# A nanobody against a Flavobacterium PKD domain-containing protein

A cysteine stands out at this site, set among hydrophobic residues on a helix beside a β-strand. The target is a PKD domain-containing protein from an unclassified Flavobacterium, possibly just one domain of it, and the binder is a nanobody. All structures and outcomes here are computed, not measured.

Target sequence: MKKIATFIILGVVFFMTNSCGKDVEESIIDCLGETALASVKYAADPANPKKINFTYQYDGKGTLHSVKWTFGDGKTETVNGNTVSHIYETAGGYSAEGDAVVSINKSQCTLIHKKGVTVE

Starting nanobody: QVQLVESGGGSVQAGGSLRLSCAASGTTSSIRVVGWFRQAPGKEREGVAALNLVTGGTYYADSVKGRFTVSLDNAKNTVYLQMNSLKPEDTALYYCAAAPGRVLGRHSPRILAYWGQGTQVTVSA

Co-folded model of the target and the binder:
């Protein structure tokens, strides 16, 4: 479609312009690269070994908005920062996941990182 | 659950060509996108090329457009980066990364990425 249009409109309202619909692949490579700049860390609380303090570490140039945590025991929690504490009822090994919403330039990404957690 | 192994790096004179391979193993049927990245000493990692395995769509950085081509060999679970007309500025450690499925057709991708270890490309003047 030419950018004119027919206005005819005028009209015109535009729906098919490539200028706003950036390539999916360009958004993907931006977000894919950011995964290398993020990770999940944890430490047990000194006073309670079943209380795990999680940090979603993001070292990129974007802005981290929120993290949805999935703790591996069937529980989840979404926070508007990069840290959360969780108390596990039973000692054991768990796979925790942090799904962080990050904005970088004109892209918004959800960066997913997992971490094996040993709870004593 | 996906392992990526890059190969095909090496030393070449300016103007030469190399083909990098990104071989995938494990639960590869879920992978929908592959990207190539590079990092030169003292510089930040940069995106070089991407391939959407569902649509065949591609992305190339301006610095490599017209010289590099990404392609897929489905039978070998391998994505290639053909690098032609190489310049000393292309010298870097090259990585592939791959991600599964919920990224297609979205402006806000959800990415759980697998990364390879990298393969060195050195282009001498």
């Amino acid at each position: 479609m030419k950018k004119i249009a027919t206005f005819i409109i005028l009209g015109v309202v535009f729906f098919m312009t490539n200028s706003c619909g950036k390539d999916v692949e360009e958004s993907i490579i931006d977000c894919l690269g950011e995964t290398a700049l993020a990770s999940v860390k944890y430490a047990a609380d000194p006073a309670n070994p079943k209380k795990i303090n999680f940090t979603y570490q993001y070292d990129g140039k974007g802005t981290l908005h929120s993290v949805k945590w999935t703790f591996g025991d069937g529980k989840t929690e979404t926070v508007n920062g990069n840290t959360v504490s969780h108390i596990y009822e039973t000692a054991g090994g768990y796979s925790a996941e942090g799904d962080a919403v990050v904005s970088i330039n004109k892209s918004q990404c959800t960066l997913i990182h997992k971490k094996g957690v040993t709870v004593e | 659950q996906v392992q990526l192994v890059e190969s095909g790096g090496g030393s070449v004179q300016a103007g030469g060509s190399l083909r990098l391979s990104c071989a995938a193993s494990g639960t590869t049927s879920s992978i929908r996108v592959v990207g190539w990245f590079r990092q030169a000493p003292g510089k930040e990692r940069e995106g070089v090329a991407a391939l959407n395995l569902v649509t065949g769509g591609t992305y190339y950085a301006d610095s490599v457009k017209g010289r590099f081509t990404v392609s897929l060999d489905n039978a070998k679970n391998t994505v290639y980066l053909q690098m032609n007309s190489l310049k000393p500025e292309d010298t870097a450690l090259y990585y592939c990364a791959a991600a599964p499925g919920r990224v297609l057709g979205r402006h806000s991708p959800r990415i759980l990425a697998y990364w390879g270890q990298g393969t060195q490309v050195t282009v001498s003047a």

Numbering is sequential along each chain, without an antibody scheme. Target residues are always marked as such; all others belong to the binder.

In the starting model, CDR3 pairs backbone to backbone with target T110 and I112 and covers that cysteine, target C31. CDR1, CDR2 and the framework meet the same helical stretch. Each round mutates the running best, initially the starting nanobody.

## CDR3 along the target strand

Round 1 is L112I/A113E. L112 rests against target I112 and K114, and A113 against target T35. Per the model, binding moves sharply downward from the running best. The variant cannot be placed reliably. A branched side chain may fit poorly at 112, or a charge may be unwelcome at 113.

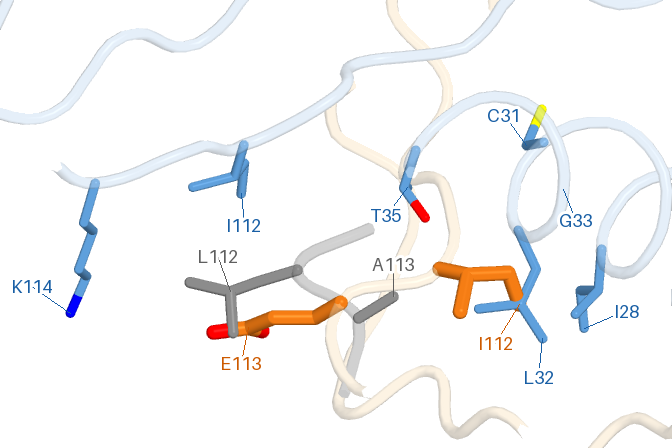
L112I/A113E overlaid on the earlier pose near target T35, I112 and K114, with old side chains gray, new ones orange and target residues blue. Here and below, any dashes link polar atoms that lie close in one sampled model; a bond that most other predictions lack is treated as absent in the text.

Round 2 is A98L/S108L/R110K. A98 grazes target L32, and S108 hydrogen-bonds to the backbone of target Q108. R110 lies on target T110 and I112 and forms a salt bridge with target D99. With these mutations in place, predicted binding is much weaker than for the running best. No dependable pose emerges. Leucine lacks serine's hydroxyl, and lysine keeps arginine's charge without its flat, hydrogen-bonding tip; either could matter.

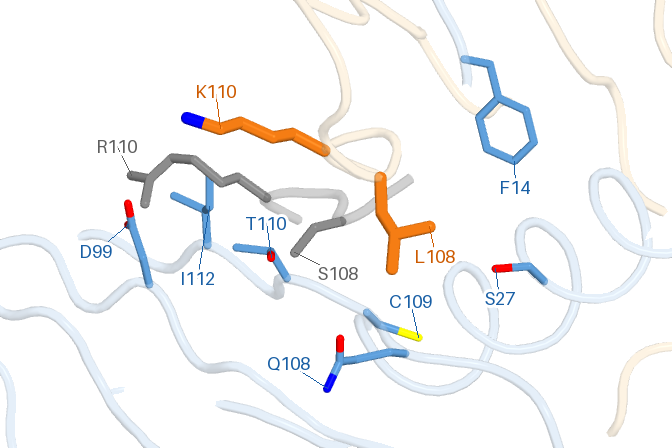
S108L/R110K near target D99, Q108, T110 and I112.

Round 3 is G57N/P109Y/I111E. G57 brushes target E25. P109 contacts target S27, I28 and C31, I111 contacts target C31, L32 and T35, and both bond to the strand's backbone. If these mutations are made, binding is likely to be far poorer. The binding mode is unresolved. A carboxylate in I111's hydrophobic surroundings is a plausible cause, though it is not tested alone.

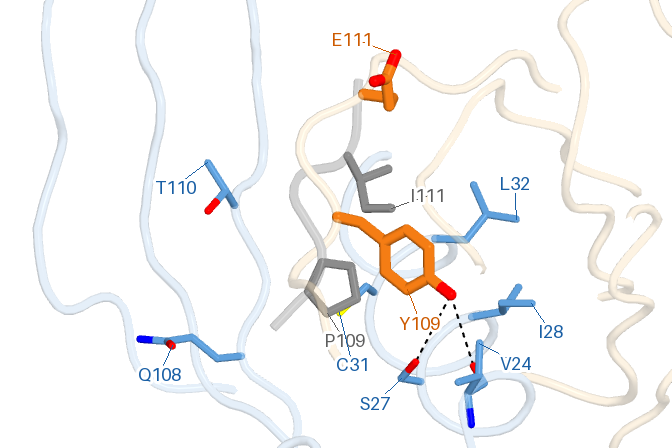
P109Y/I111E near target I28, C31, L32 and T110.

Round 4 is P109K/R110Y/A113L, replacing the proline on target C31, the arginine paired with target D99 and the alanine on target T35. The affinity prediction is a steep decline from the running best. The model finds no settled pose. Charge is added at a largely nonpolar contact and removed from a salt bridge, and both changes may hurt.

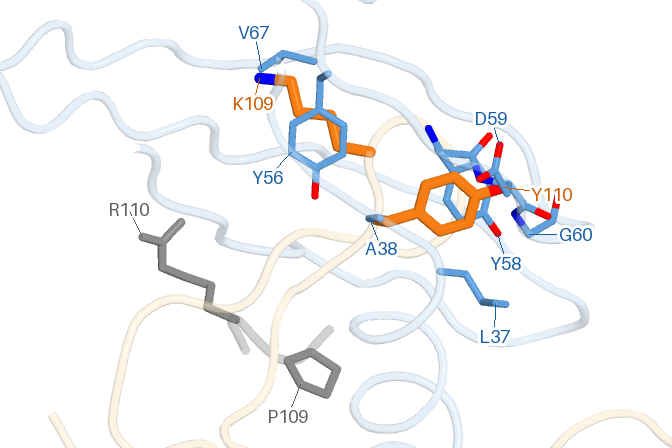
P109K/R110Y overlaid on the earlier pose, with target L37, Y56, Y58 and D59 drawn.

Round 5 is S108G/P109A/L112G, at residues touching target Q108, the helix, and target I112 and K114, respectively. Modelled binding moves far downward. G108 and A109 make backbone hydrogen bonds with target Q108 and T110, but A109 loses the helix contacts and G112 hardly reaches target I112. This suggests that backbone pairing needs side-chain packing to support it.

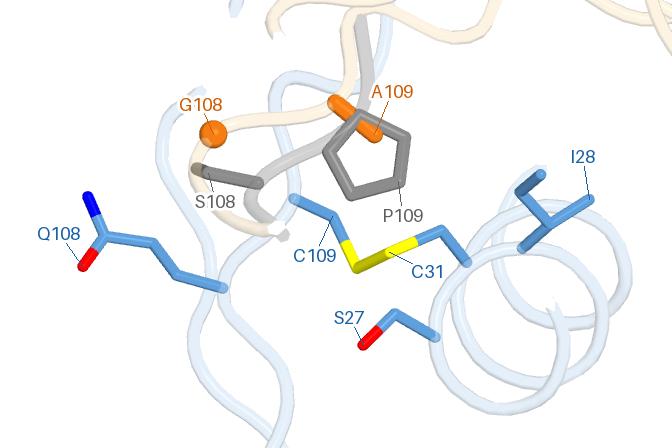
S108G/P109A near target S27, I28, C31 and Q108.

Round 6 is A99G/S108N/R110Y. A99 skims target L32, while S108 and R110 bond to target Q108 and D99. With these in place, binding is expected to be much weaker than for the running best. The pose is uncertain. Tyrosine cannot form the salt bridge, and glycine may loosen the loop.

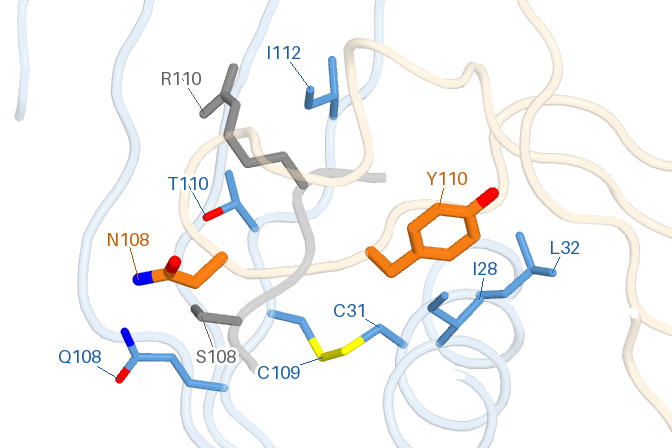
S108N/R110Y overlaid on the earlier pose near target Q108, T110 and I112.

## The CDR3 loop and the CDR2 flank

Round 7 is P100D/G101L/L112F. P100 and G101 have no steady target contact, and L112 leans on target I112 and K114. If these mutations are made, predicted binding is far poorer. The nanobody docks differently: F112 meets target E25 and I29 and hydrogen-bonds to E25 through its backbone, while D100 and L101 stay clear of the target. The ring may not fit beside the strand, or losing proline may reshape the loop.

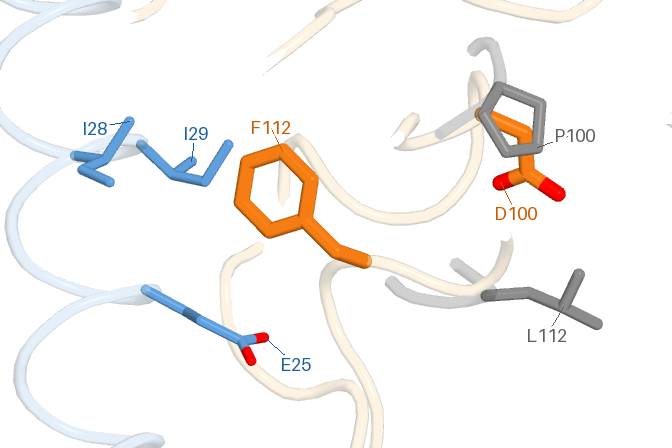
P100D/L112F with the old binder overlaid on the new pose, showing target E25, I28 and I29.

Round 8 is R106L/P109W. R106 only brushes target V24, while P109 sits on target S27, I28 and C31. Predicted affinity declines steeply from the running best. No trustworthy placement results. Tryptophan may be too large here, and the charge lost at 106 may contribute.

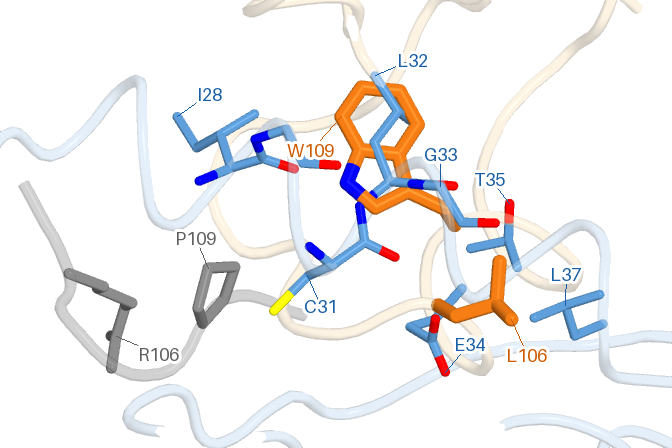
R106L/P109W overlaid on the earlier pose near target I28, C31 and L32.

Round 9 is A50T/Y59R/V103F. A50 touches target I29, Y59 covers target E25, E26 and I29, and V103 touches target I28. Per the model, binding moves a long way downward. The complex is poorly defined. Arginine might seem suited to the glutamates, but it removes a ring from target I29, and the other substitutions may crowd the helix.

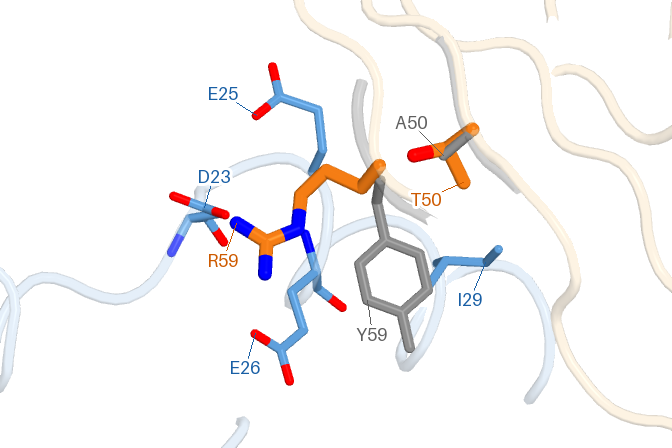
A50T/Y59R overlaid on the earlier pose near target E25, E26 and I29.

Round 10 is G57L/S108T. G57 lies just within reach of target E25, and S108 hydrogen-bonds to target Q108. With this pair in place, computed binding is weaker than for the running best. L57 gains contact with target T17, G21 and E25, while T108 still touches target Q108 but loses the hydrogen bond. The extra packing may not repay that loss or the loss of glycine's flexibility.

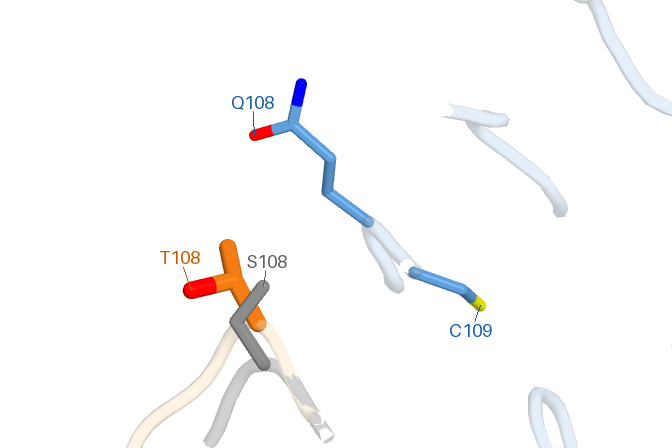
S108T beside target Q108 and C109.

## Between helix and strand

Round 11 is Y59V/P109Q. Y59 spans target E25, E26 and I29, and P109 meets target S27, I28 and C31. If both mutations are made, binding is likely to be much poorer. The model cannot settle on an arrangement. Valine offers less surface than tyrosine, and glutamine probably suits the nonpolar patch poorly. The starting nanobody remains the running best.

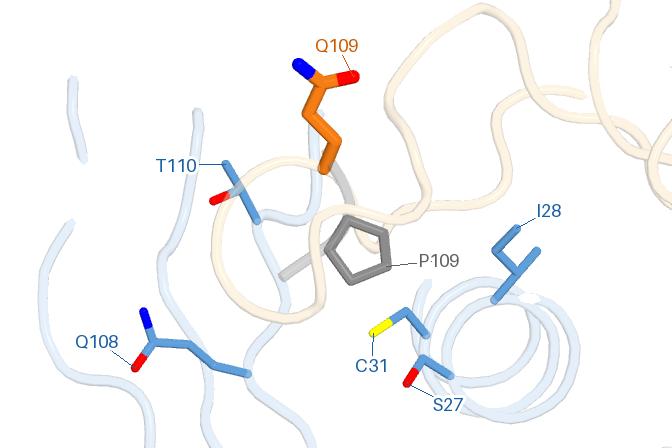
P109Q overlaid on the earlier pose near target S27, I28 and C31.

Round 12 is G101L/P109F. G101 makes no lasting contact, and P109 lies against target S27, I28 and C31. The affinity prediction is a large improvement over the running best, and both mutations are carried forward.

F109 keeps those contacts and its backbone bond to target T110, and adds one to target Q108. L101 grazes target I28, which V103 releases. R106 gains a salt bridge with target D23, and H107 hydrogen-bonds to target S27 and touches target K106. Phenylalanine plausibly supplies hydrophobic bulk along with the backbone NH that proline lacks. Neither mutation is isolated, however, and G101L also appears in the unfavorable round 7.

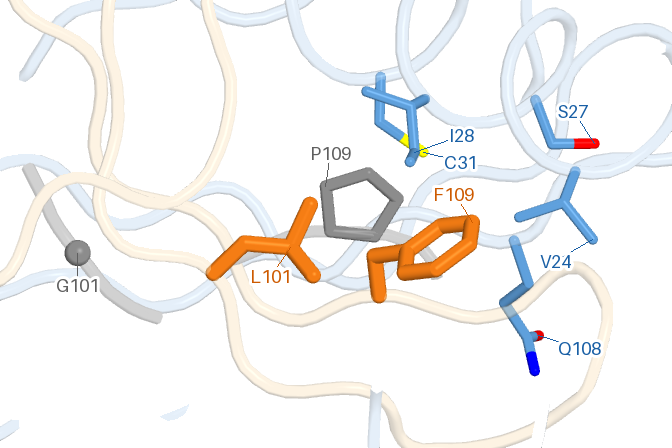
G101L/P109F near target V24, S27, I28, C31 and Q108.

## The acidic rim

Round 13 is N52S/R110Q. N52 hydrogen-bonds to target E25, and R110 now forms salt bridges with target E97 and D99. Modelled binding moves downward from the running best. S52 only skims target E25 and I28, although T55 gains a hydrogen bond to E25. Q110 stays on target T110 and I112 without the salt bridges, and R106 loses target D23. Weaker charge pairing is a likely explanation.

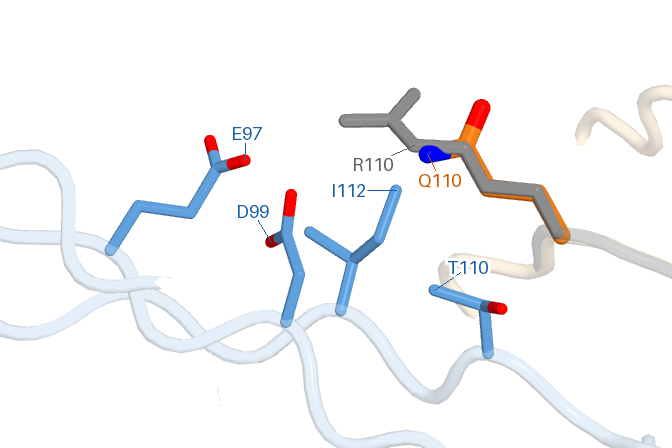
R110Q near target E97, D99, T110 and I112.

Round 14 is R110T/I111A. R110 reaches target E97 and D99, while I111 contacts target C31 and L32 and pairs with the strand. With these in place, predicted binding is much weaker than for the running best. The pose shifts, leaving both new residues in faint contact with the strand. N52 gains target I28 and H107 loses target K106. The shorter side chains probably give up both charge pairing and hydrophobic anchoring.

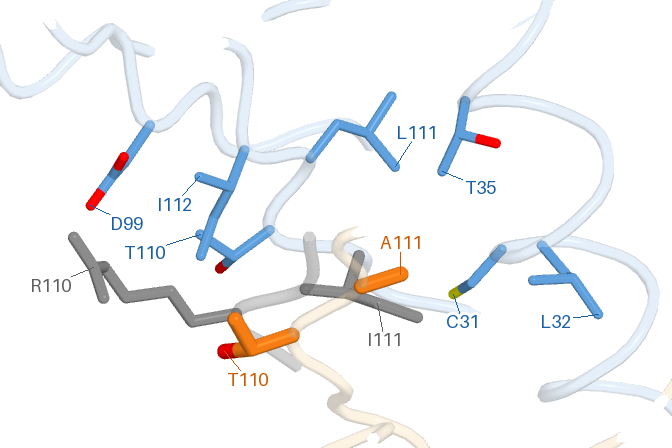
R110T/I111A near target C31, L32, D99, T110 and I112.

Round 15 is R106H/S108D/R110Y. R106 pairs with target D23, S108 now just brushes target Q108, and R110 pairs with target E97 and D99. If these mutations are made, binding is likely to be far poorer. H106 has no steady contact, D108 remains marginal, and Y110 keeps only the packing on target T110 and I112. H107 again loses target K106. New contacts from T55 to target E25 and F109 to target V24 apparently cannot offset the missing salt bridges.

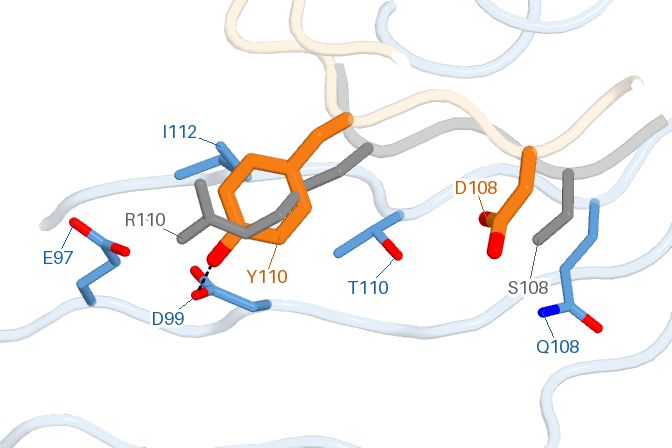
S108D/R110Y near target E97, D99, Q108 and T110.

## CDR3 over the helix

Round 16 is P100E/L104E/F109I. P100 has no steady contact, L104 grazes target T110, and F109 covers target S27, I28 and C31. Predicted affinity improves over the running best, and all three mutations are kept.

I109 preserves those contacts and the backbone bonds to target Q108 and T110, so an aromatic ring seems unnecessary. E100 stays off the target and E104 barely reaches it. W115 gains target L32, while A50 loses target I29, Y59 loses target E25, and R110 loses target E97. These contacts do not clearly explain the gain.

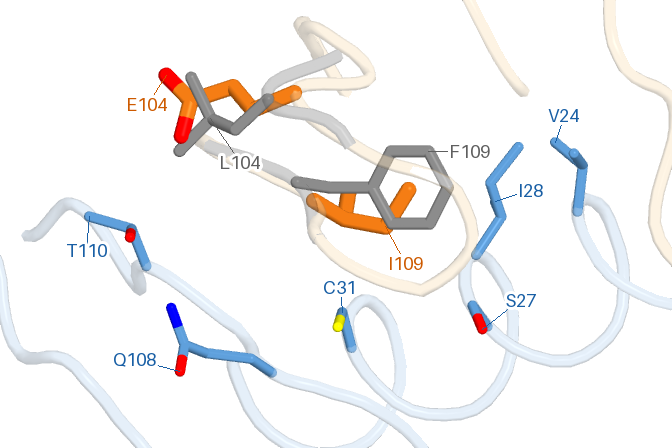
L104E/F109I near target S27, I28, C31, Q108 and T110.

## What this target wants

The overall best design carries P100E/G101L/L104E/P109I. It has a confidently modelled interface and is predicted to bind far better than the start.

Final nanobody: QVQLVESGGGSVQAGGSLRLSCAASGTTSSIRVVGWFRQAPGKEREGVAALNLVTGGTYYADSVKGRFTVSLDNAKNTVYLQMNSLKPEDTALYYCAAAELRVEGRHSIRILAYWGQGTQVTVSA

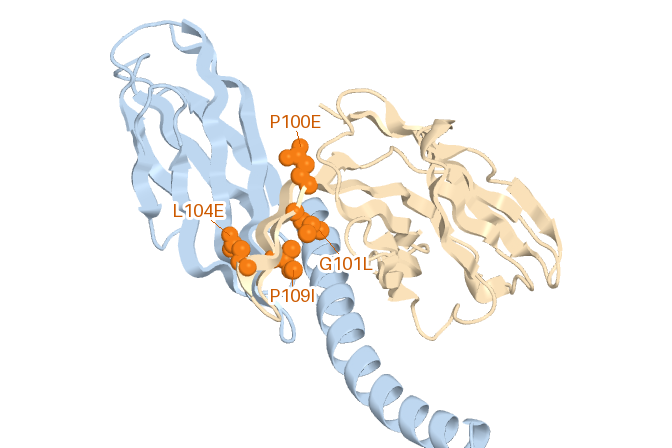
The final complex, with the target pale blue, the binder pale orange and side chains that differ from the start as orange spheres.

Every round changes several residues, so preferences at single positions are inferences. The predictions favor a CDR3 that pairs with the backbone of target Q108, T110 and I112 while laying hydrophobic side chains on the helix. Position 109 does best with isoleucine or phenylalanine against target I28 and C31, and 111 with isoleucine against target C31 and L32.

Around this core, they favor arginines at 106 and 110 for target D23 and D99; every variant replacing R110 fares worse, even with lysine. H107 bonds to target S27, N52 and T55 to target E25, and E44 to target K61. V33, F37, Y59, A97, L101 and W115 cover the helix, although of these only positions 59 and 101 are varied. Glutamate is tolerated at the peripheral positions 100 and 104.

The predictions argue against charged, polar, very small or tryptophan-sized residues at 109, against shrinking or charging 111, and against replacing S108, L112, A113 or Y59 with the residues tried. Above all, they favor keeping the hydrophobic packing and backbone pairing together, flanked by arginines that reach the target's acidic residues.